# Substitutions in a minibinder against 4-hydroxybenzoyl CoA thioesterase

The target is 4-hydroxybenzoyl CoA thioesterase, a bacterial enzyme from Pseudomonadota. Its site combines a β-strand, a neighbouring helix with aromatic side chains, and surrounding loops. The starting design is a 63-residue minibinder whose third strand pairs with that target strand.

Target sequence: MHKLYEVRIAWGDCDPAGIVFYPNYFAWFNAATDTLFARAGLSLEEAMARHGILGWPMVDAHASFRMSSRFGEILRIESHLHAFRHSSFEVHHRACKADGTLAVEARDIRVWAAGEAGRLRGQRVPDEVRELFVRGRDEGSKQA

Starting binder sequence: MADYASLSFGGRAHVEAERRDGTVTIRVRMFYDDDNPSDDDDQFGRLFAALEEFYREVDLVRF

In silico complex, binder last:
């Protein structure tokens, strides 16, 4: 279903107390989403080339921070596609410590965005893209 | 001490946070209309900037 996106927390990811600077979680969820799609057979680069989008920018995010994480720790982020809407989609994330403890739980909404630089517009997510995440479909659809 | 905070950034982004029972919940939203979205080309950059400013202005969410 999804790829584990792994982060080793570097000094530069943290505030002066050595605790993750929380906006970085949203950057990691962004990277985790790209990984999820790539593993399903549609990298962002491929989506841009095949479907003419400029990206899938995040427009809404909701995160619950249950525990801090510190320099030197490893976070394992599991992500899955929760739902497609007309021109948007929702991804859910669970960031767990190495011992399995849930540190952060999040969901974000992203737009299937086309147009030009400086002027993005949402477009309907193509059926072909929706089919990548249908139960029972192989992740290697781009290979066929 | 404070259990809730929110800030709006130029009418384009809204960040709010709540602390309850040792958990901090943060929500960030950019204004977006599915029927007629008029976003610029750096939506994530604007979202990240809003989160960064919220971090600097609001002590509630340090953890």

All structures and all shifts in binding described here come from computation, and no measurement has confirmed them. Each trial modifies the current lead, the best design up to that point.

## Y32E and L51V

What happens when binder loop residue Y32 becomes glutamate and L51, in helix 2, becomes valine? The pair is predicted to be severely damaging. Originally, Y32 touches target V59 and V111 and hydrogen-bonds to S87, while L51 rests against target Y22, P23 and F26. The variant cannot be placed reliably on the target. Lost hydrophobic coverage is a plausible cause, but neither substitution can be blamed individually.

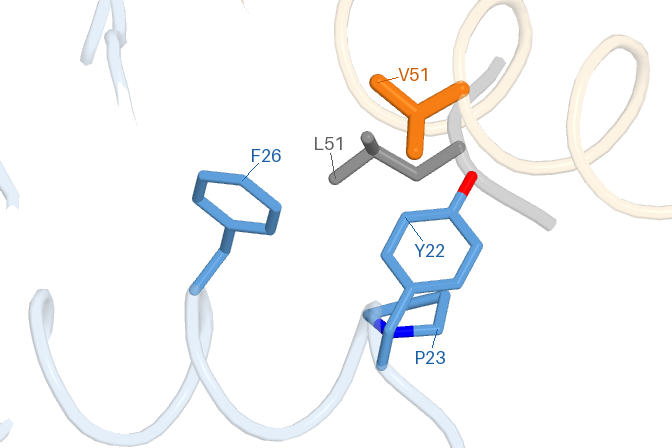
L51V beside target Y22, P23 and F26, with the old side chain gray, the new one orange and target residues blue. These views use one predicted model apiece and draw its polar contacts as dashes; only those that persist from model to model count as bonds in the text.

## D41V

How does valine compare with aspartate at position 41 in binder helix 1? D41V is predicted to be advantageous. The aspartate only grazes target G118 and L120, whereas valine nestles against V111, L120 and R121, and binder F44 gains contact with target M58. A nonpolar side chain probably suits this patch better than a charge. This design becomes the current lead.

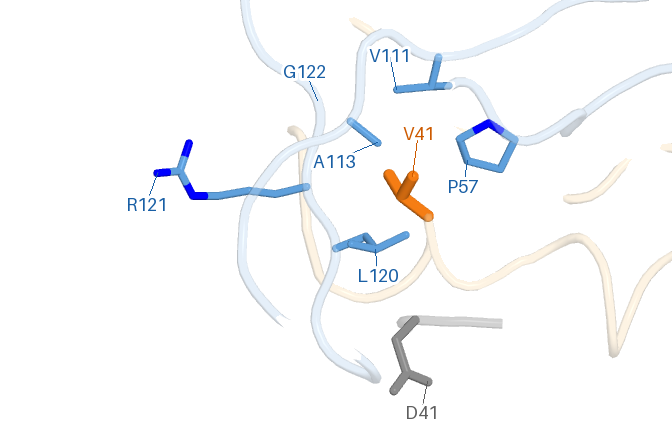
D41V near target V111, L120 and R121, with the old binder overlaid on the new pose.

## V28M

What does a longer side chain do at position 28 in binder strand 3? V28M is predicted to be damaging. Methionine keeps valine's backbone hydrogen bond and packing with target A61 and also reaches F26. These contacts do not explain the setback, although replacing a strand-favoring, β-branched residue may carry a cost.

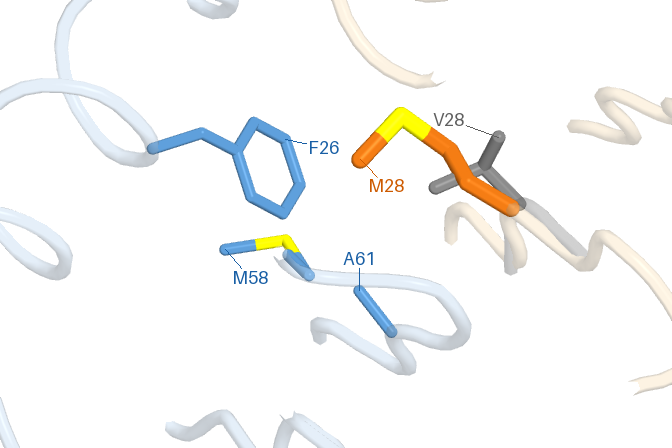
V28M with target F26, M58 and A61.

## V41E and F63V

What follows from glutamate at binder position 41 together with valine at the C-terminus? This combination is predicted to be highly damaging. E41 forms a salt bridge with target R119 but gives up valine's contacts with V111, L120 and R121. Binder V63 meets target Y22 and F65, where F63 only brushes I19 and S68. Losing the nonpolar fit at 41 would agree with the D41V result, but the effects cannot be separated.

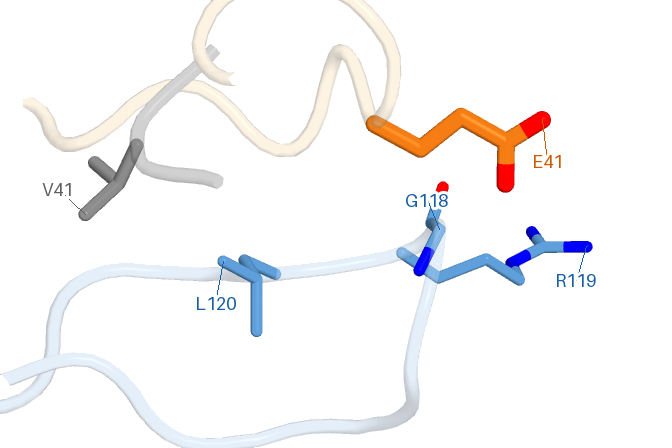
V41E near target G118, R119 and L120, with the old binder overlaid on the new pose.

## V28L

How does leucine fare at binder position 28? V28L is predicted to be tolerated, with essentially no change. The backbone bond to target A61 survives, though packing against it disappears. Valine is thus not indispensable, but neither larger replacement improves on it, so V28 stays.

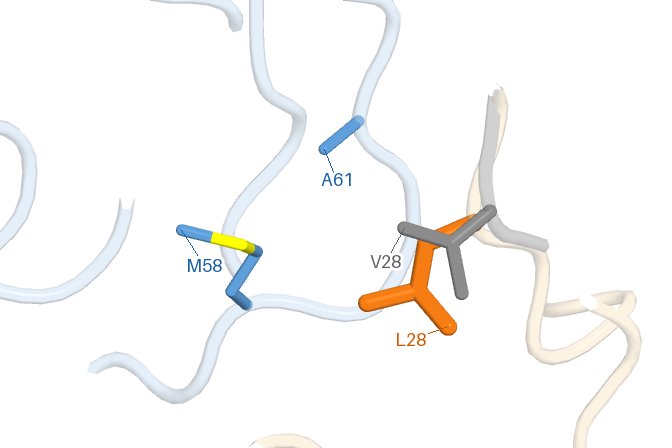
V28L with target M58 and A61.

## T25K and L51Q

What if binder strand 3 receives lysine at 25 and helix 2 receives glutamine at 51? Together they are predicted to be severely damaging. In the current lead, T25 touches target H62 and hydrogen-bonds to S64, and L51 covers target P23 and F26. The variant yields no dependable binding arrangement. Glutamine may suit that nonpolar surface poorly, but T25K could also be responsible.

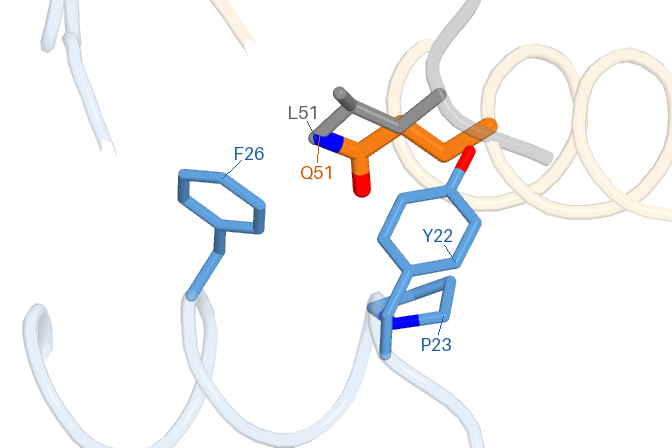
L51Q beside target Y22, P23 and F26.

## F54I

Does the aromatic ring at position 54 in binder helix 2 matter? Replacing it with isoleucine is predicted to be damaging. F54 only skims target Y22, and I54 makes no lasting contact. However, binder L47 and L51 also lose target M58 and P23, respectively, suggesting that the ring helps position its helix.

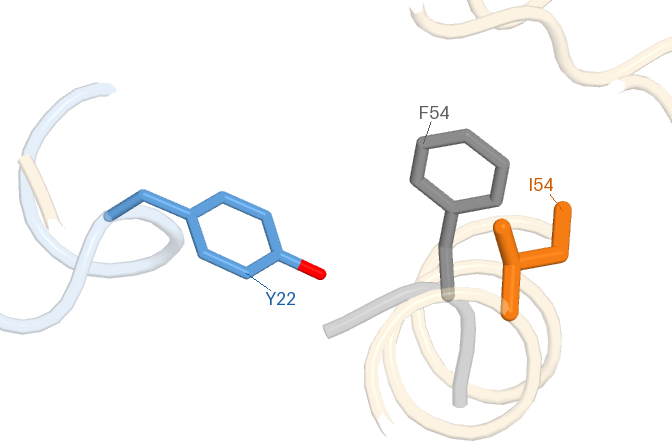
F54I near target Y22.

## Y55F

What comes of removing the hydroxyl from binder Y55, also in helix 2? The prediction is that Y55F is damaging. Tyrosine hydrogen-bonds to target D15 and lies against F21 and Y22; phenylalanine retains only Y22. The hydroxyl may help seat the ring at this aromatic patch.

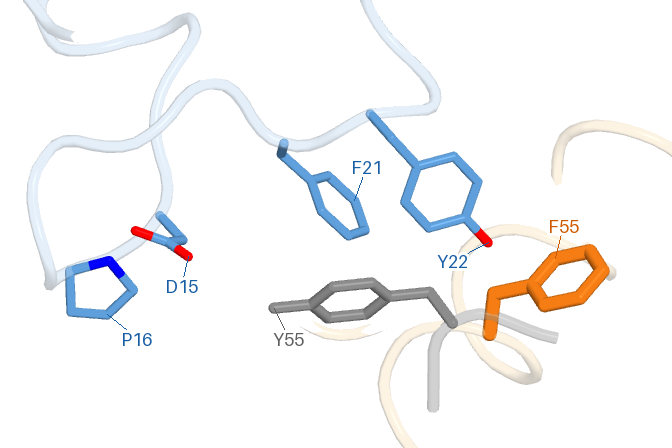
Y55F with target D15, F21 and Y22.

## R27E

How does reversing the charge at position 27 in binder strand 3 play out? R27E is predicted to be tolerated, leaving binding about level. The salt bridge to target D60 disappears, while contact with H62 remains. That bridge may contribute little, or new contacts, such as binder D42 bonding to the target G118 backbone, may compensate. The current lead keeps R27.

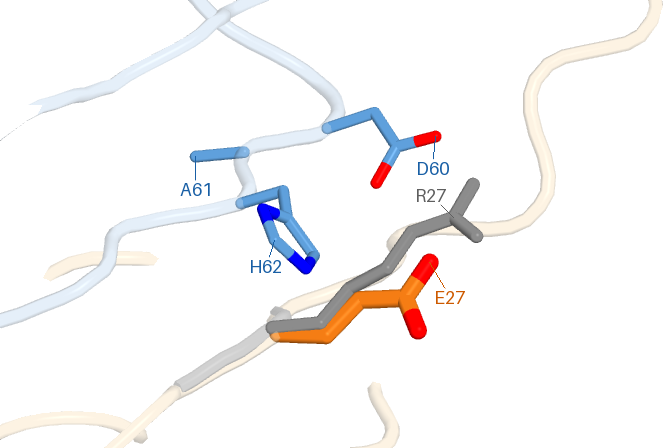
R27E with target D60 and H62.

## T23K

What does lysine do at position 23 in the same binder strand? This substitution is predicted to be tolerated, with no clear gain or loss. Threonine's contact with target S64 gives way to a positive charge near target R66. The flexible lysine may keep any repulsion modest. T23 is retained.

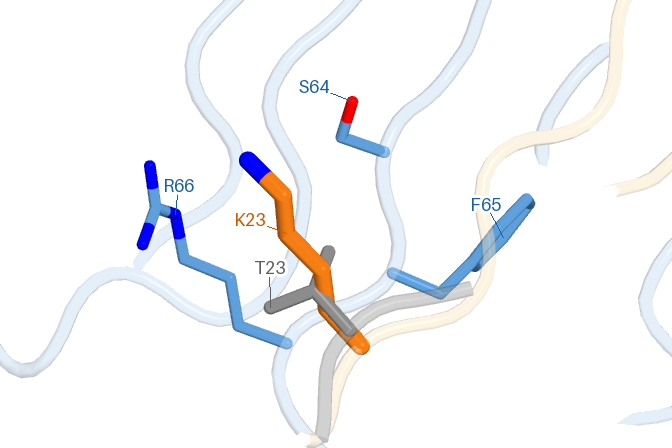
T23K near target S64 and R66.

## R27H and D34P

What results from histidine at binder position 27 and proline at loop position 34? The pair is predicted to be advantageous. H27 replaces the salt bridge to target D60 with a hydrogen bond and still touches H62. P34 abandons aspartate's hydrogen bonds to target H86, S87 and S88, while binder Q43 and F48 gain contacts with target P57 and F21, respectively. Proline may stiffen the loop helpfully, but neither substitution is tested alone. Both enter the current lead.

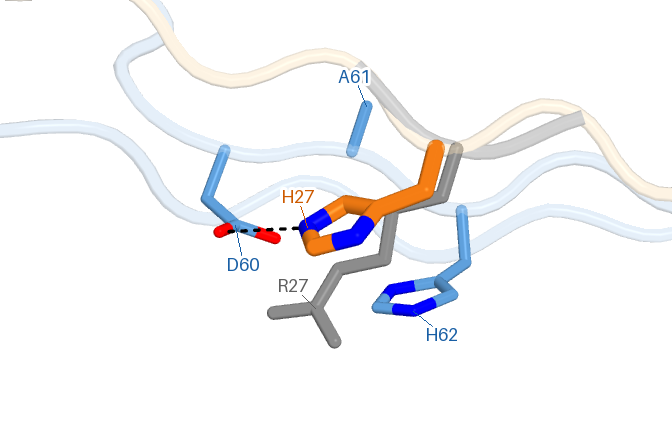
R27H with target D60 and H62.

## M30L and S38P

What is the effect of leucine at 30 in binder strand 3 with proline at 38 in helix 1? These substitutions are predicted to be damaging in combination. L30 preserves methionine's backbone bond and packing with target V59. P38 grazes target G118, R119 and L120, where serine has no persistent contact. Farther away, binder L51 loses its hold on target Y22, which may matter, though the responsible substitution is unclear.

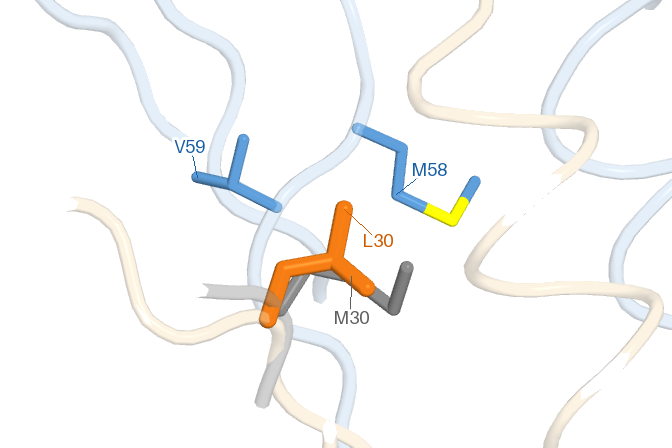
M30L with target M58 and V59.

## D40Q

How does a neutral amide compare with the acid at position 40 in binder helix 1? Modelling predicts D40Q to be advantageous. Aspartate scarcely reaches target G118, but glutamine lies against L54, G118 and L120 and hydrogen-bonds to the G118 backbone. Binder P34 also gains a backbone bond with target L120, and binder D35 a salt bridge with target R119. Glutamine's extra length and ability to donate hydrogen bonds probably suit this loop. The current lead now includes Q40.

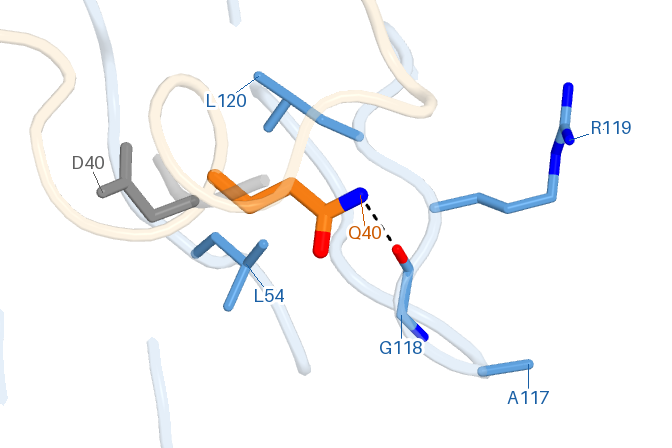
D40Q with target L54, G118 and L120.

## E52D

What happens when the acid at position 52 in binder helix 2 is shortened? E52D is predicted to be strongly damaging. Both residues touch target F21, and binder V28 loses its packing against target A61, which hardly accounts for so large an effect. Aspartate's weaker preference for helices may contribute.

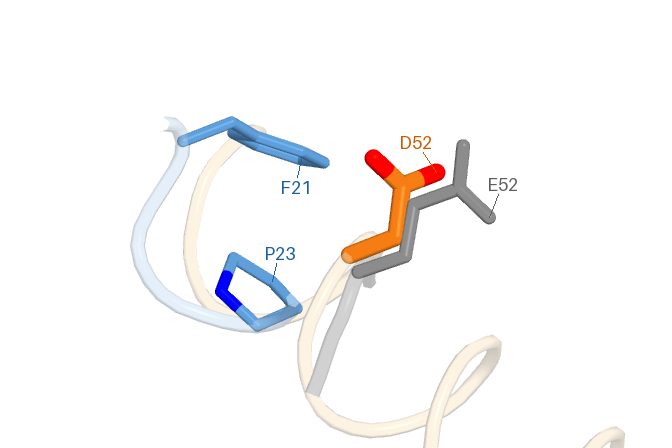
E52D near target F21 and P23.

## R29Y

How does tyrosine fare at position 29 in binder strand 3? It is predicted to be highly damaging. R29 only brushes target V59 and D60, while Y29 settles against D60. Meanwhile, binder V28 loses packing with target A61, and binder Y32 loses target P57 and its bond to the M58 backbone. The ring may disturb how its neighbours sit.

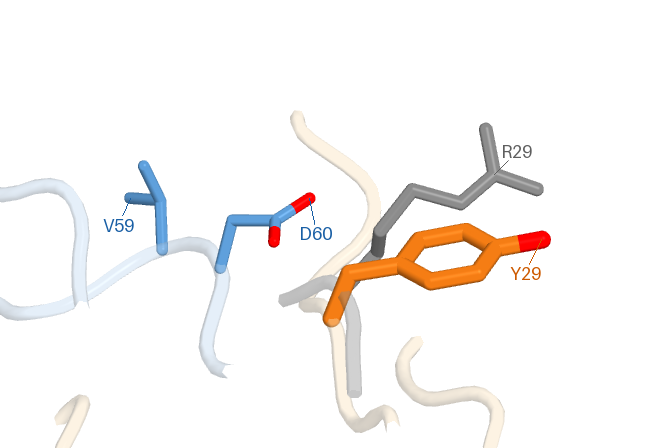
R29Y with target V59 and D60.

## M30Y

And what about tyrosine at the next binder position? M30Y is predicted to be damaging. It keeps the backbone bond with target V59 and adds side-chain contact there. Yet binder Y32, P34 and D35 lose their polar links to target M58, L120 and R119, respectively, suggesting that the bulky ring displaces the following loop.

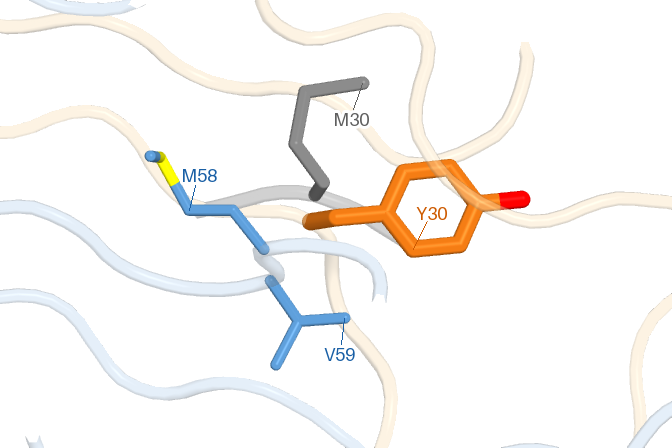
M30Y with target M58 and V59.

## What the target wants from a binder

The best design carries R27H, D34P, D40Q and D41V. It is predicted to bind far better than the start, with a confidently modelled interface.

Final binder sequence: MADYASLSFGGRAHVEAERRDGTVTIHVRMFYDPDNPSDQVDQFGRLFAALEEFYREVDLVRF

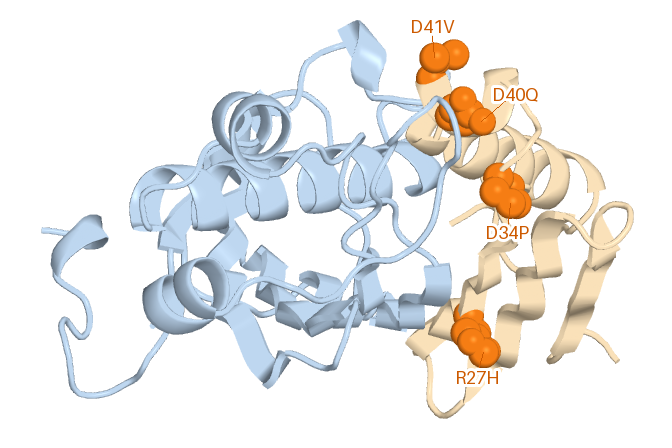
The final complex, with the target pale blue, the binder pale orange and side chains that differ from the start as orange spheres.

The predictions favor a binder strand whose positions 24, 26, 28 and 30 pair through their backbones with target F65, A63, A61 and V59. Valine or leucine suits binder position 28, and 27 need not be positive.

They also favor hydrophobic coverage from binder helix 2: F44, L47, F48, L51 and Y55 meet the target surface around F21, Y22, P23, F26 and M58. Tyrosine is preferred at binder position 55, glutamate at 52 and phenylalanine at 54. Near target G118 to L120, glutamine at 40 and valine at 41 outperform aspartates, although V41 is not among the final model's contacts. Binder loop residues Y32, P34 and D35 complete the grip on that region.

The predictions argue against tyrosine at binder positions 29 or 30, methionine at 28 and, more tentatively, replacing L51. An added contact is a poor bargain when neighbouring residues lose theirs.